The target is the YjcQ protein from Eubacteriales.

Target sequence: MATDIKQQVLQAIYAEYQKELPNMGEITSKKLQIEEQIFLAALMKLQNEKLIQGVFWSPAETMDIRRVRVLNRDNLFLTKEGVQYMENHSG

Starting minibinder sequence: DEKLRRFIRVLQELERRFLRNKENMKRALIREHEESDMSDEDALERMIRVLRQMEENFREMIELEIERFLRQQ

Predicted starting complex, target first:
Amino acid sequence: MATDIKQQVLQAIYAEYQKELPNMGEITSKKLQIEEQIFLAALMKLQNEKLIQGVFWSPAETMDIRRVRVLNRDNLFLTKEGVQYMENHSG
Amino acid sequence: DEKLRRFIRVLQELERRFLRNKENMKRALIREHEESDMSDEDALERMIRVLRQMEENFREMIELEIERFLRQQ
Repeated sequence: MATDIKQQVLQAIYAEYQKELPNMGEITSKKLQIEEQIFLAALMKLQNEKLIQGVFWSPAETMDIRRVRVLNRDNLFLTKEGVQYMENHSG
Repeated sequence: DEKLRRFIRVLQELERRFLRNKENMKRALIREHEESDMSDEDALERMIRVLRQMEENFREMIELEIERFLRQQ
């Protein structure tokens, strides 16, 4: 179960990438029915693995709770490595 | 060539979106500075670094889109 969330998010990004004019803003935690912090953690993992890029994070400096906050992800895109990964696993 | 014209229009729309998103990022970074203890100097340095990274990311994305188009021809 735990590894499915990252793959689910990546698969949604790949599906949007395949459109003539992708809009990565369409991919939201609500649309995928994933809790927001889990969704953002998945984006962070995907970016750390260099499968996507273009997510900018805010510093987590408020409250005692460590929370992931996105500064901007409007230009999120699937990298060449991300495309190759999905094409190798979509067979 | 209709396929090429449509692709050029896609690239133009992607660039238009990028310019809008860059302006949105500038505003977000200004707000971030106003809400934090960050010095003016550190805030400027962060803005320069973020905007430069955005431009590099956009260039990479466009190159990948061009490669995809050429591969499909």

All structures and binding effects described here are computed predictions, not measurements.

The first step combines R17L and M25E, and predicted affinity comes out far behind that of the starting design, which remains the parent sequence. In the parent's first helix, Arg17 lies against target Leu21 and hydrogen-bonds to the backbone of Pro22, while Met25 rests on target Phe56, Leu71 and Asn72. The variant cannot be placed reliably on the target. Leucine cannot supply that hydrogen bond, and glutamate brings charge to a largely nonpolar patch, so either edit could be responsible.

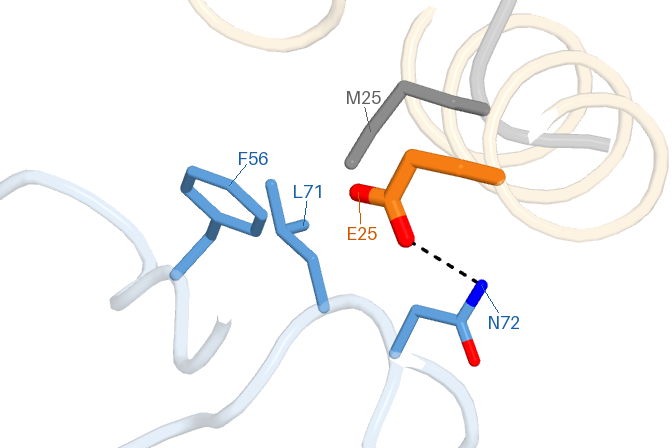
M25E beside target Phe56, Leu71 and Asn72, with the old side chain gray, the new one orange and target residues blue. Throughout, dashed lines are the polar contacts of just the one model drawn; the discussion ignores those that don't recur across predictions.

E13R with R46K is predicted to bind more weakly than the parent sequence. Binder position 13 trades contact with target Leu21 for a salt bridge to Glu20. In the second helix, position 46 exchanges a hydrogen bond to the backbone of target Trp57 for contact with Phe56. The binder also sits differently, so the new charge pair may come at the expense of the original fit.

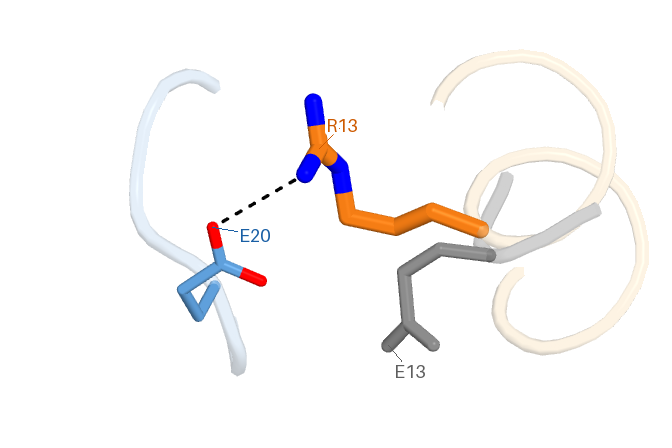
E13R near target Glu20, with the old binder overlaid on the new pose.

Modeled together, E32M, L64I and R68I appear to impair binding. Binder Met32 adds target Leu71 to an existing Pro59 contact, Ile64 keeps leucine's contacts with target Phe77, Thr79 and Lys80, and binder Glu67 gains a salt bridge to Lys80. Binder Ile68 still touches target Tyr17 but lacks arginine's hydrogen bond to its backbone, a plausible cost.

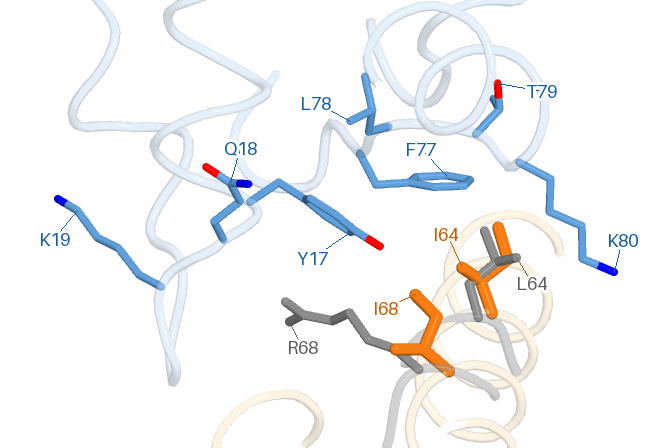
L64I and R68I with target Tyr17, Phe77, Thr79 and Lys80.

With N24R and L64V, predicted binding moves upward, and this variant becomes the parent sequence. Asn24, in the first helix, only grazes target Asp74, whereas the longer, positive arginine forms a salt bridge with it. The smaller Val64 retains only target Lys80 among leucine's partners. Binder Glu67 and Arg71 also pair with target Lys80 and Glu87, respectively. Better charge pairing may explain the gain, although neither edit is tested alone.

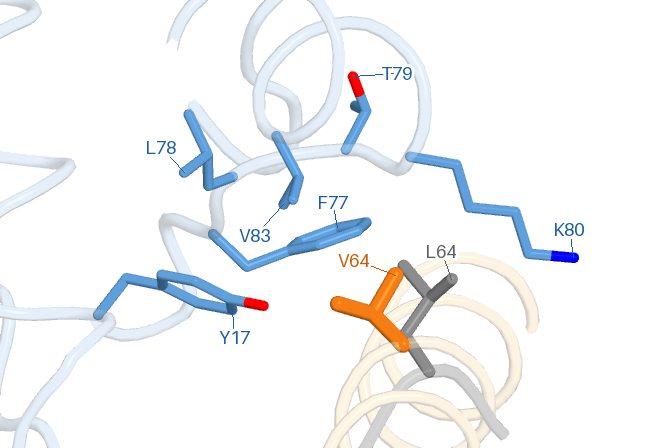
L64V among target Phe77, Thr79 and Lys80.

E13D with N21S is a probable impairment of binding. Binder Ser21 hydrogen-bonds to target Asp74 and Asn75, where asparagine bonds only to Asn75. However, the shorter Asp13 loses target Leu21, as do binder Leu14 and Arg17, and binder Arg46 loses its bond to target Trp57. A looser hold on Leu21 seems to outweigh the added hydrogen bond.

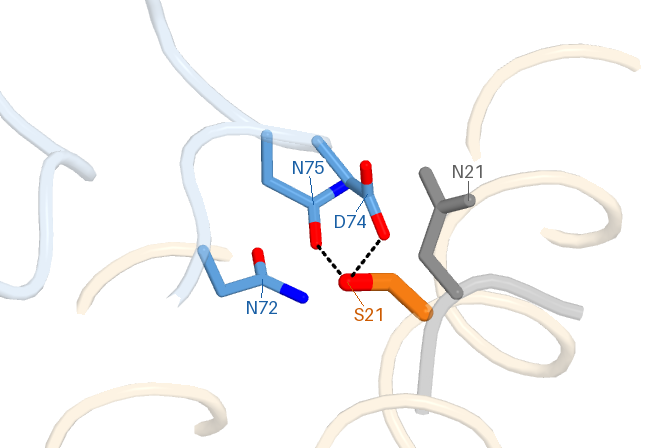
N21S beside target Asn72, Asp74 and Asn75.

The computed affinity of the E13M, E32R and R68P variant falls far behind the parent's, and no dependable bound arrangement emerges. Glu13 and Glu32 in the parent touch target Leu21 and Pro59, respectively, and Arg68 hydrogen-bonds to the backbone of target Tyr17, Gln18 and Lys19. Proline cannot make those bonds and tends to disrupt helices, making it a likely but unproven culprit.

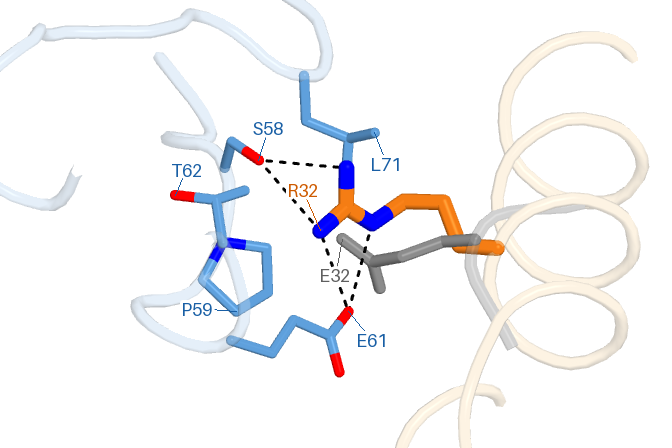
E32R near target Pro59, Glu61 and Leu71.

Against the parent sequence, R24Q with R71D is predicted to be much weaker. The binder loses its salt bridges to target Asp74 and Glu87, and neither replacement finds a lasting partner. Binder Asn21 also loses its packing against target Asp74, and Arg46 its bond to Trp57. Removing positive charge opposite both acidic sites, and making one position negative, probably contributes.

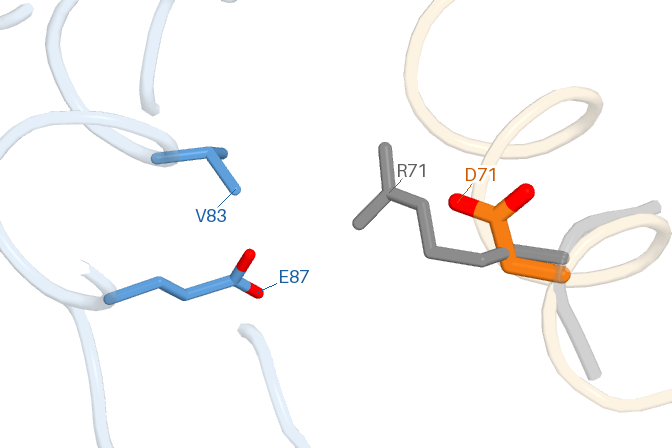
R71D near target Val83 and Glu87.

In the model, R17H, V50T and E67L appear to impair binding severely. Binder His17 leaves target Leu21 and Pro22 to hydrogen-bond with Asp74 and Asn75. Binder Thr50 keeps valine's contact with target Phe56, while Leu67 touches target Lys80 without glutamate's salt bridge. Despite new contacts elsewhere, binder Glu13 and Leu14 lose target Leu21, and Leu29 loses target Leu71, suggesting that the first helix has slipped.

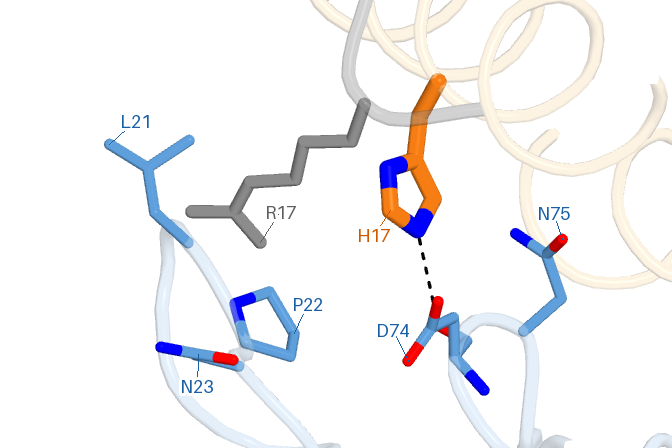
R17H among target Leu21, Pro22, Asp74 and Asn75.

For N21L with V64L, the predicted direction of binding is downward. Binder Leu21 touches target Asn75 but cannot hydrogen-bond to it, and position 64 switches from target Lys80 to Phe77. Salt bridges from binder Arg6, Arg24 and Glu67 to target Glu20, Asp74 and Lys80, respectively, disappear. These wider losses may matter more than either side chain itself.

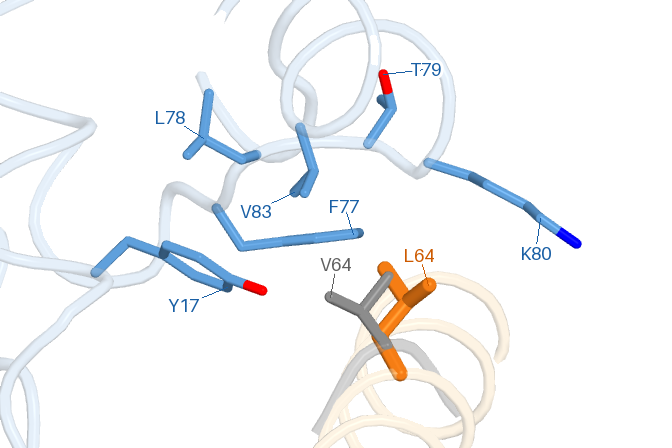
V64L beside target Phe77, Thr79 and Lys80.

R31E, D37G and E65H together are a probable improvement in binding and are carried into the parent sequence. Neither binder position 31 nor loop position 37 holds a steady target contact before or after. His65, in the second helix, settles against target Pro22, which glutamate only brushes, while binder Arg68 loses its bond to target Gln18. A ring against proline could help, as could glycine's freedom in a loop, but the contacts do not settle the cause.

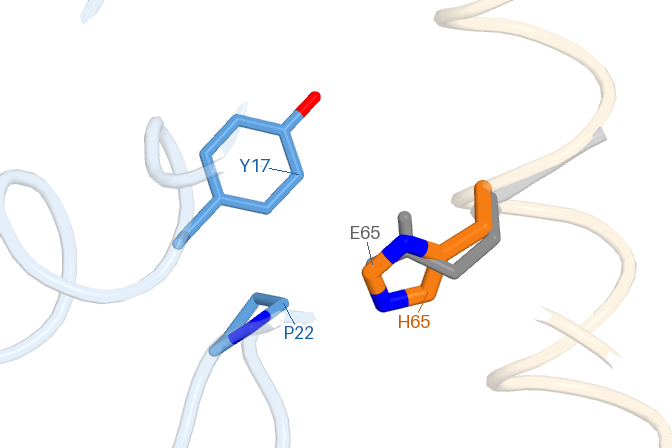
E65H beside target Tyr17 and Pro22.

The S36K and N57V variant comes out behind the new parent in predicted affinity. In the binder's loop, Ser36 skims target Glu61, whereas Lys36 approaches the like-charged target Arg69. Binder Val57 adds target Gly54 and Phe56 to asparagine's Phe77 contact, and Val64 gains target Phe77 but loses Lys80. Repulsion may outweigh the extra packing.

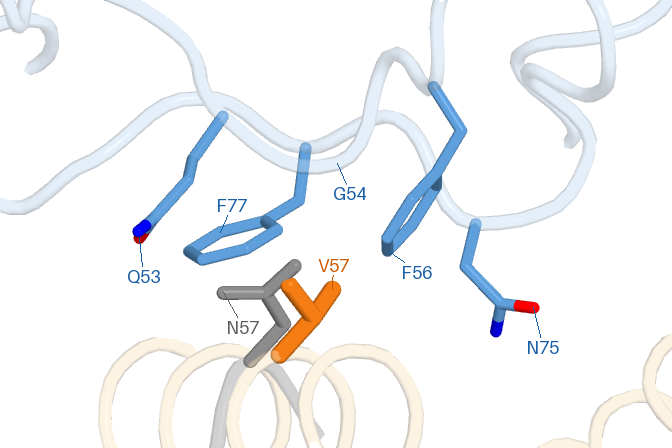
N57V among target Gly54, Phe56 and Phe77.

G37H, V64E and H65W give much weaker computed binding than the parent sequence. Binder His37 stays clear of the target, and the bulkier Trp65 reaches target Tyr17 as well as Pro22. Binder Glu64 hydrogen-bonds to Tyr17 but gives up valine's contacts with target Thr79 and Lys80. Charge in this previously nonpolar position may be costly, as may crowding by tryptophan.

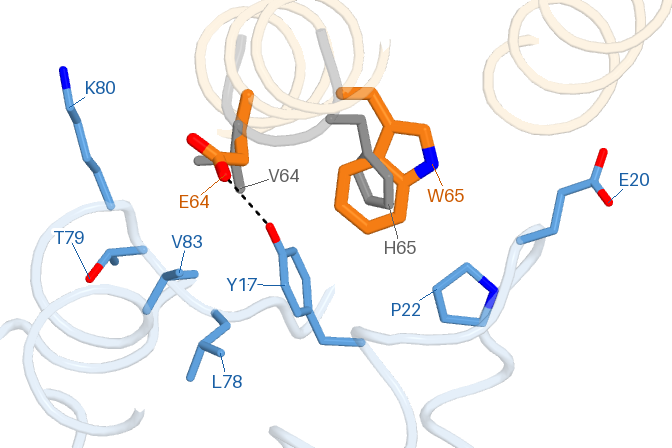
V64E and H65W with target Tyr17, Pro22, Thr79 and Lys80.

The next step models M61R, E67D and R68E, which appear to weaken binding greatly. Binder Arg61 keeps methionine's contact with target Phe77, though it brings charge to that ring, and Asp67 preserves the salt bridge to target Lys80. Binder Glu68 loses arginine's bonds to the backbone of target Tyr17 and Lys19 and sits near the negative target Glu87. This charge reversal offers the clearest explanation, though it is not isolated.

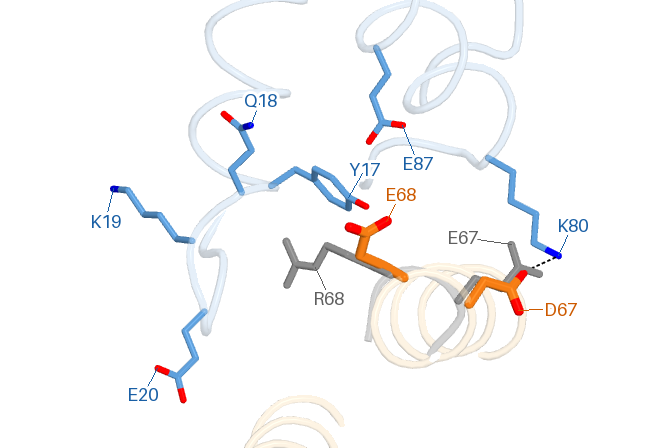
R68E and E67D near target Tyr17, Lys19, Lys80 and Glu87.

E60K with V64I leaves predicted binding about level, and the parent sequence is retained. Binder Lys60 lies against target Phe77 as glutamate does, suggesting that the chain matters more here than its charge. Binder Ile64 adds Phe77 to valine's contacts with target Thr79 and Lys80, without evident benefit.

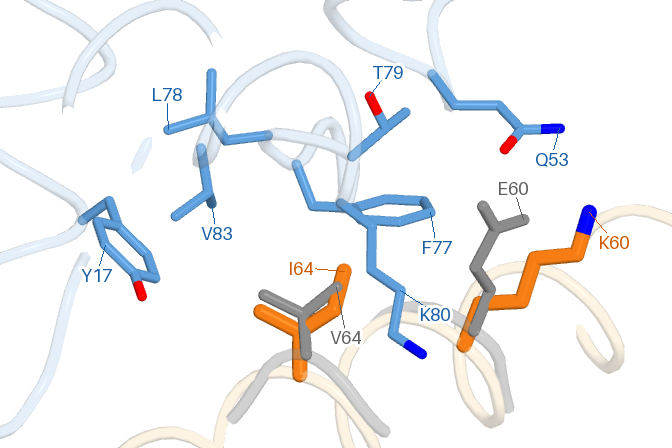
V64I and E60K around target Phe77, Thr79 and Lys80.

N57D with V64L is a probable wash for binding, and neither edit is kept. Binder Asp57 leaves target Phe77 for Gln53, making a hydrogen bond that involves the backbone, while Leu64 adds target Phe77 and Val83. Binder His65 gains Phe77 as Glu60 loses it, so contacts seem merely redistributed.

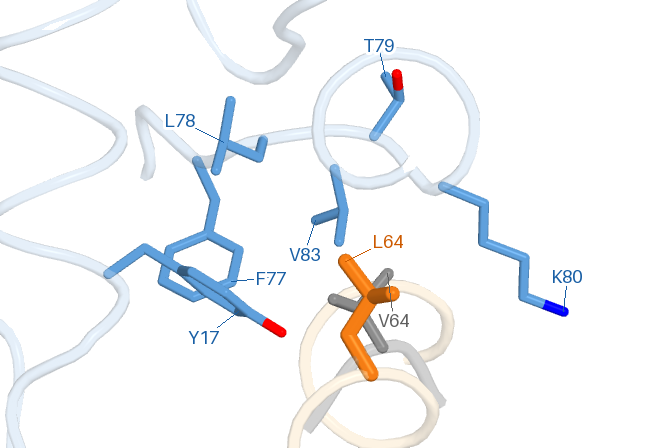
V64L among target Phe77, Thr79, Lys80 and Val83.

Predicted affinity for N21L, R24N and E67W comes out roughly even with the parent, which stays in place. The edits remove the binder's hydrogen bond to target Asn75 and salt bridges to Asp74 and Lys80. Binder Trp67 instead spreads across target Lys80, Val83 and Gln84, while Glu35 pairs with target Arg69 and Arg68 bonds to the backbone of target Glu20. These gains may compensate, implying that the lost polar contacts are replaceable.

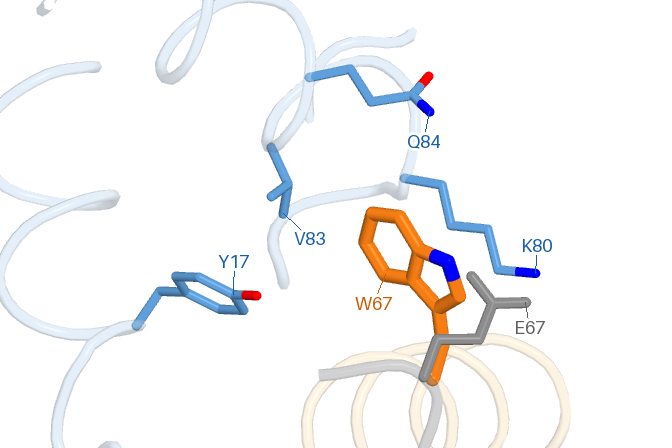
E67W against target Lys80, Val83 and Gln84.

The best design overall carries N24R, R31E, D37G, L64V and E65H. It is predicted to bind better than the starting design, with a confidently modeled interface.

Final sequence: DEKLRRFIRVLQELERRFLRNKERMKRALIEEHEESGMSDEDALERMIRVLRQMEENFREMIEVHIERFLRQQ

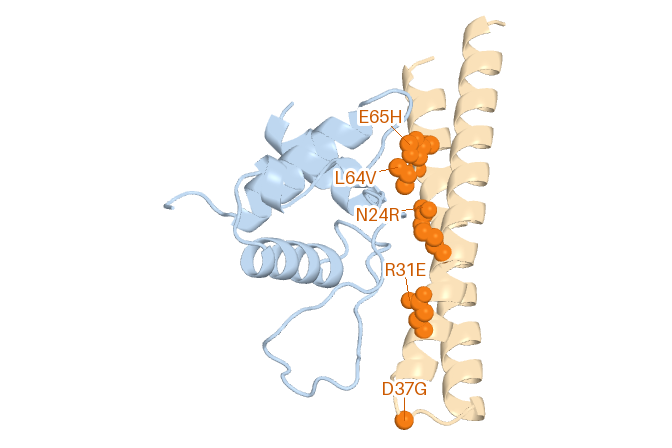
The final complex, with the target pale blue, the binder pale orange and side chains that differ from the start as orange spheres.

The predictions favor a nonpolar center, with binder Met25, Leu29, Val50, Met54 and Met61 covering target Phe56, Leu71 and Phe77. Around it, binder Glu13, Leu14 and Arg17 hold target Leu21, and Arg17 and Arg68 donate hydrogen bonds to the target backbone. Every variant replacing Glu13, Arg17 or Arg68 fares worse, though always alongside other edits. Binder position 64 accepts valine, isoleucine or leucine, and histidine suits position 65 beside target Pro22. At the edges, the predictions favor binder Arg24 opposite target Asp74, Asn21 beside target Asn75 and Glu67 opposite target Lys80, although other contacts can substitute. They argue against charge at binder positions 25, 61 and 64, proline in the second helix, acids facing target Glu87 and lysine near target Arg69.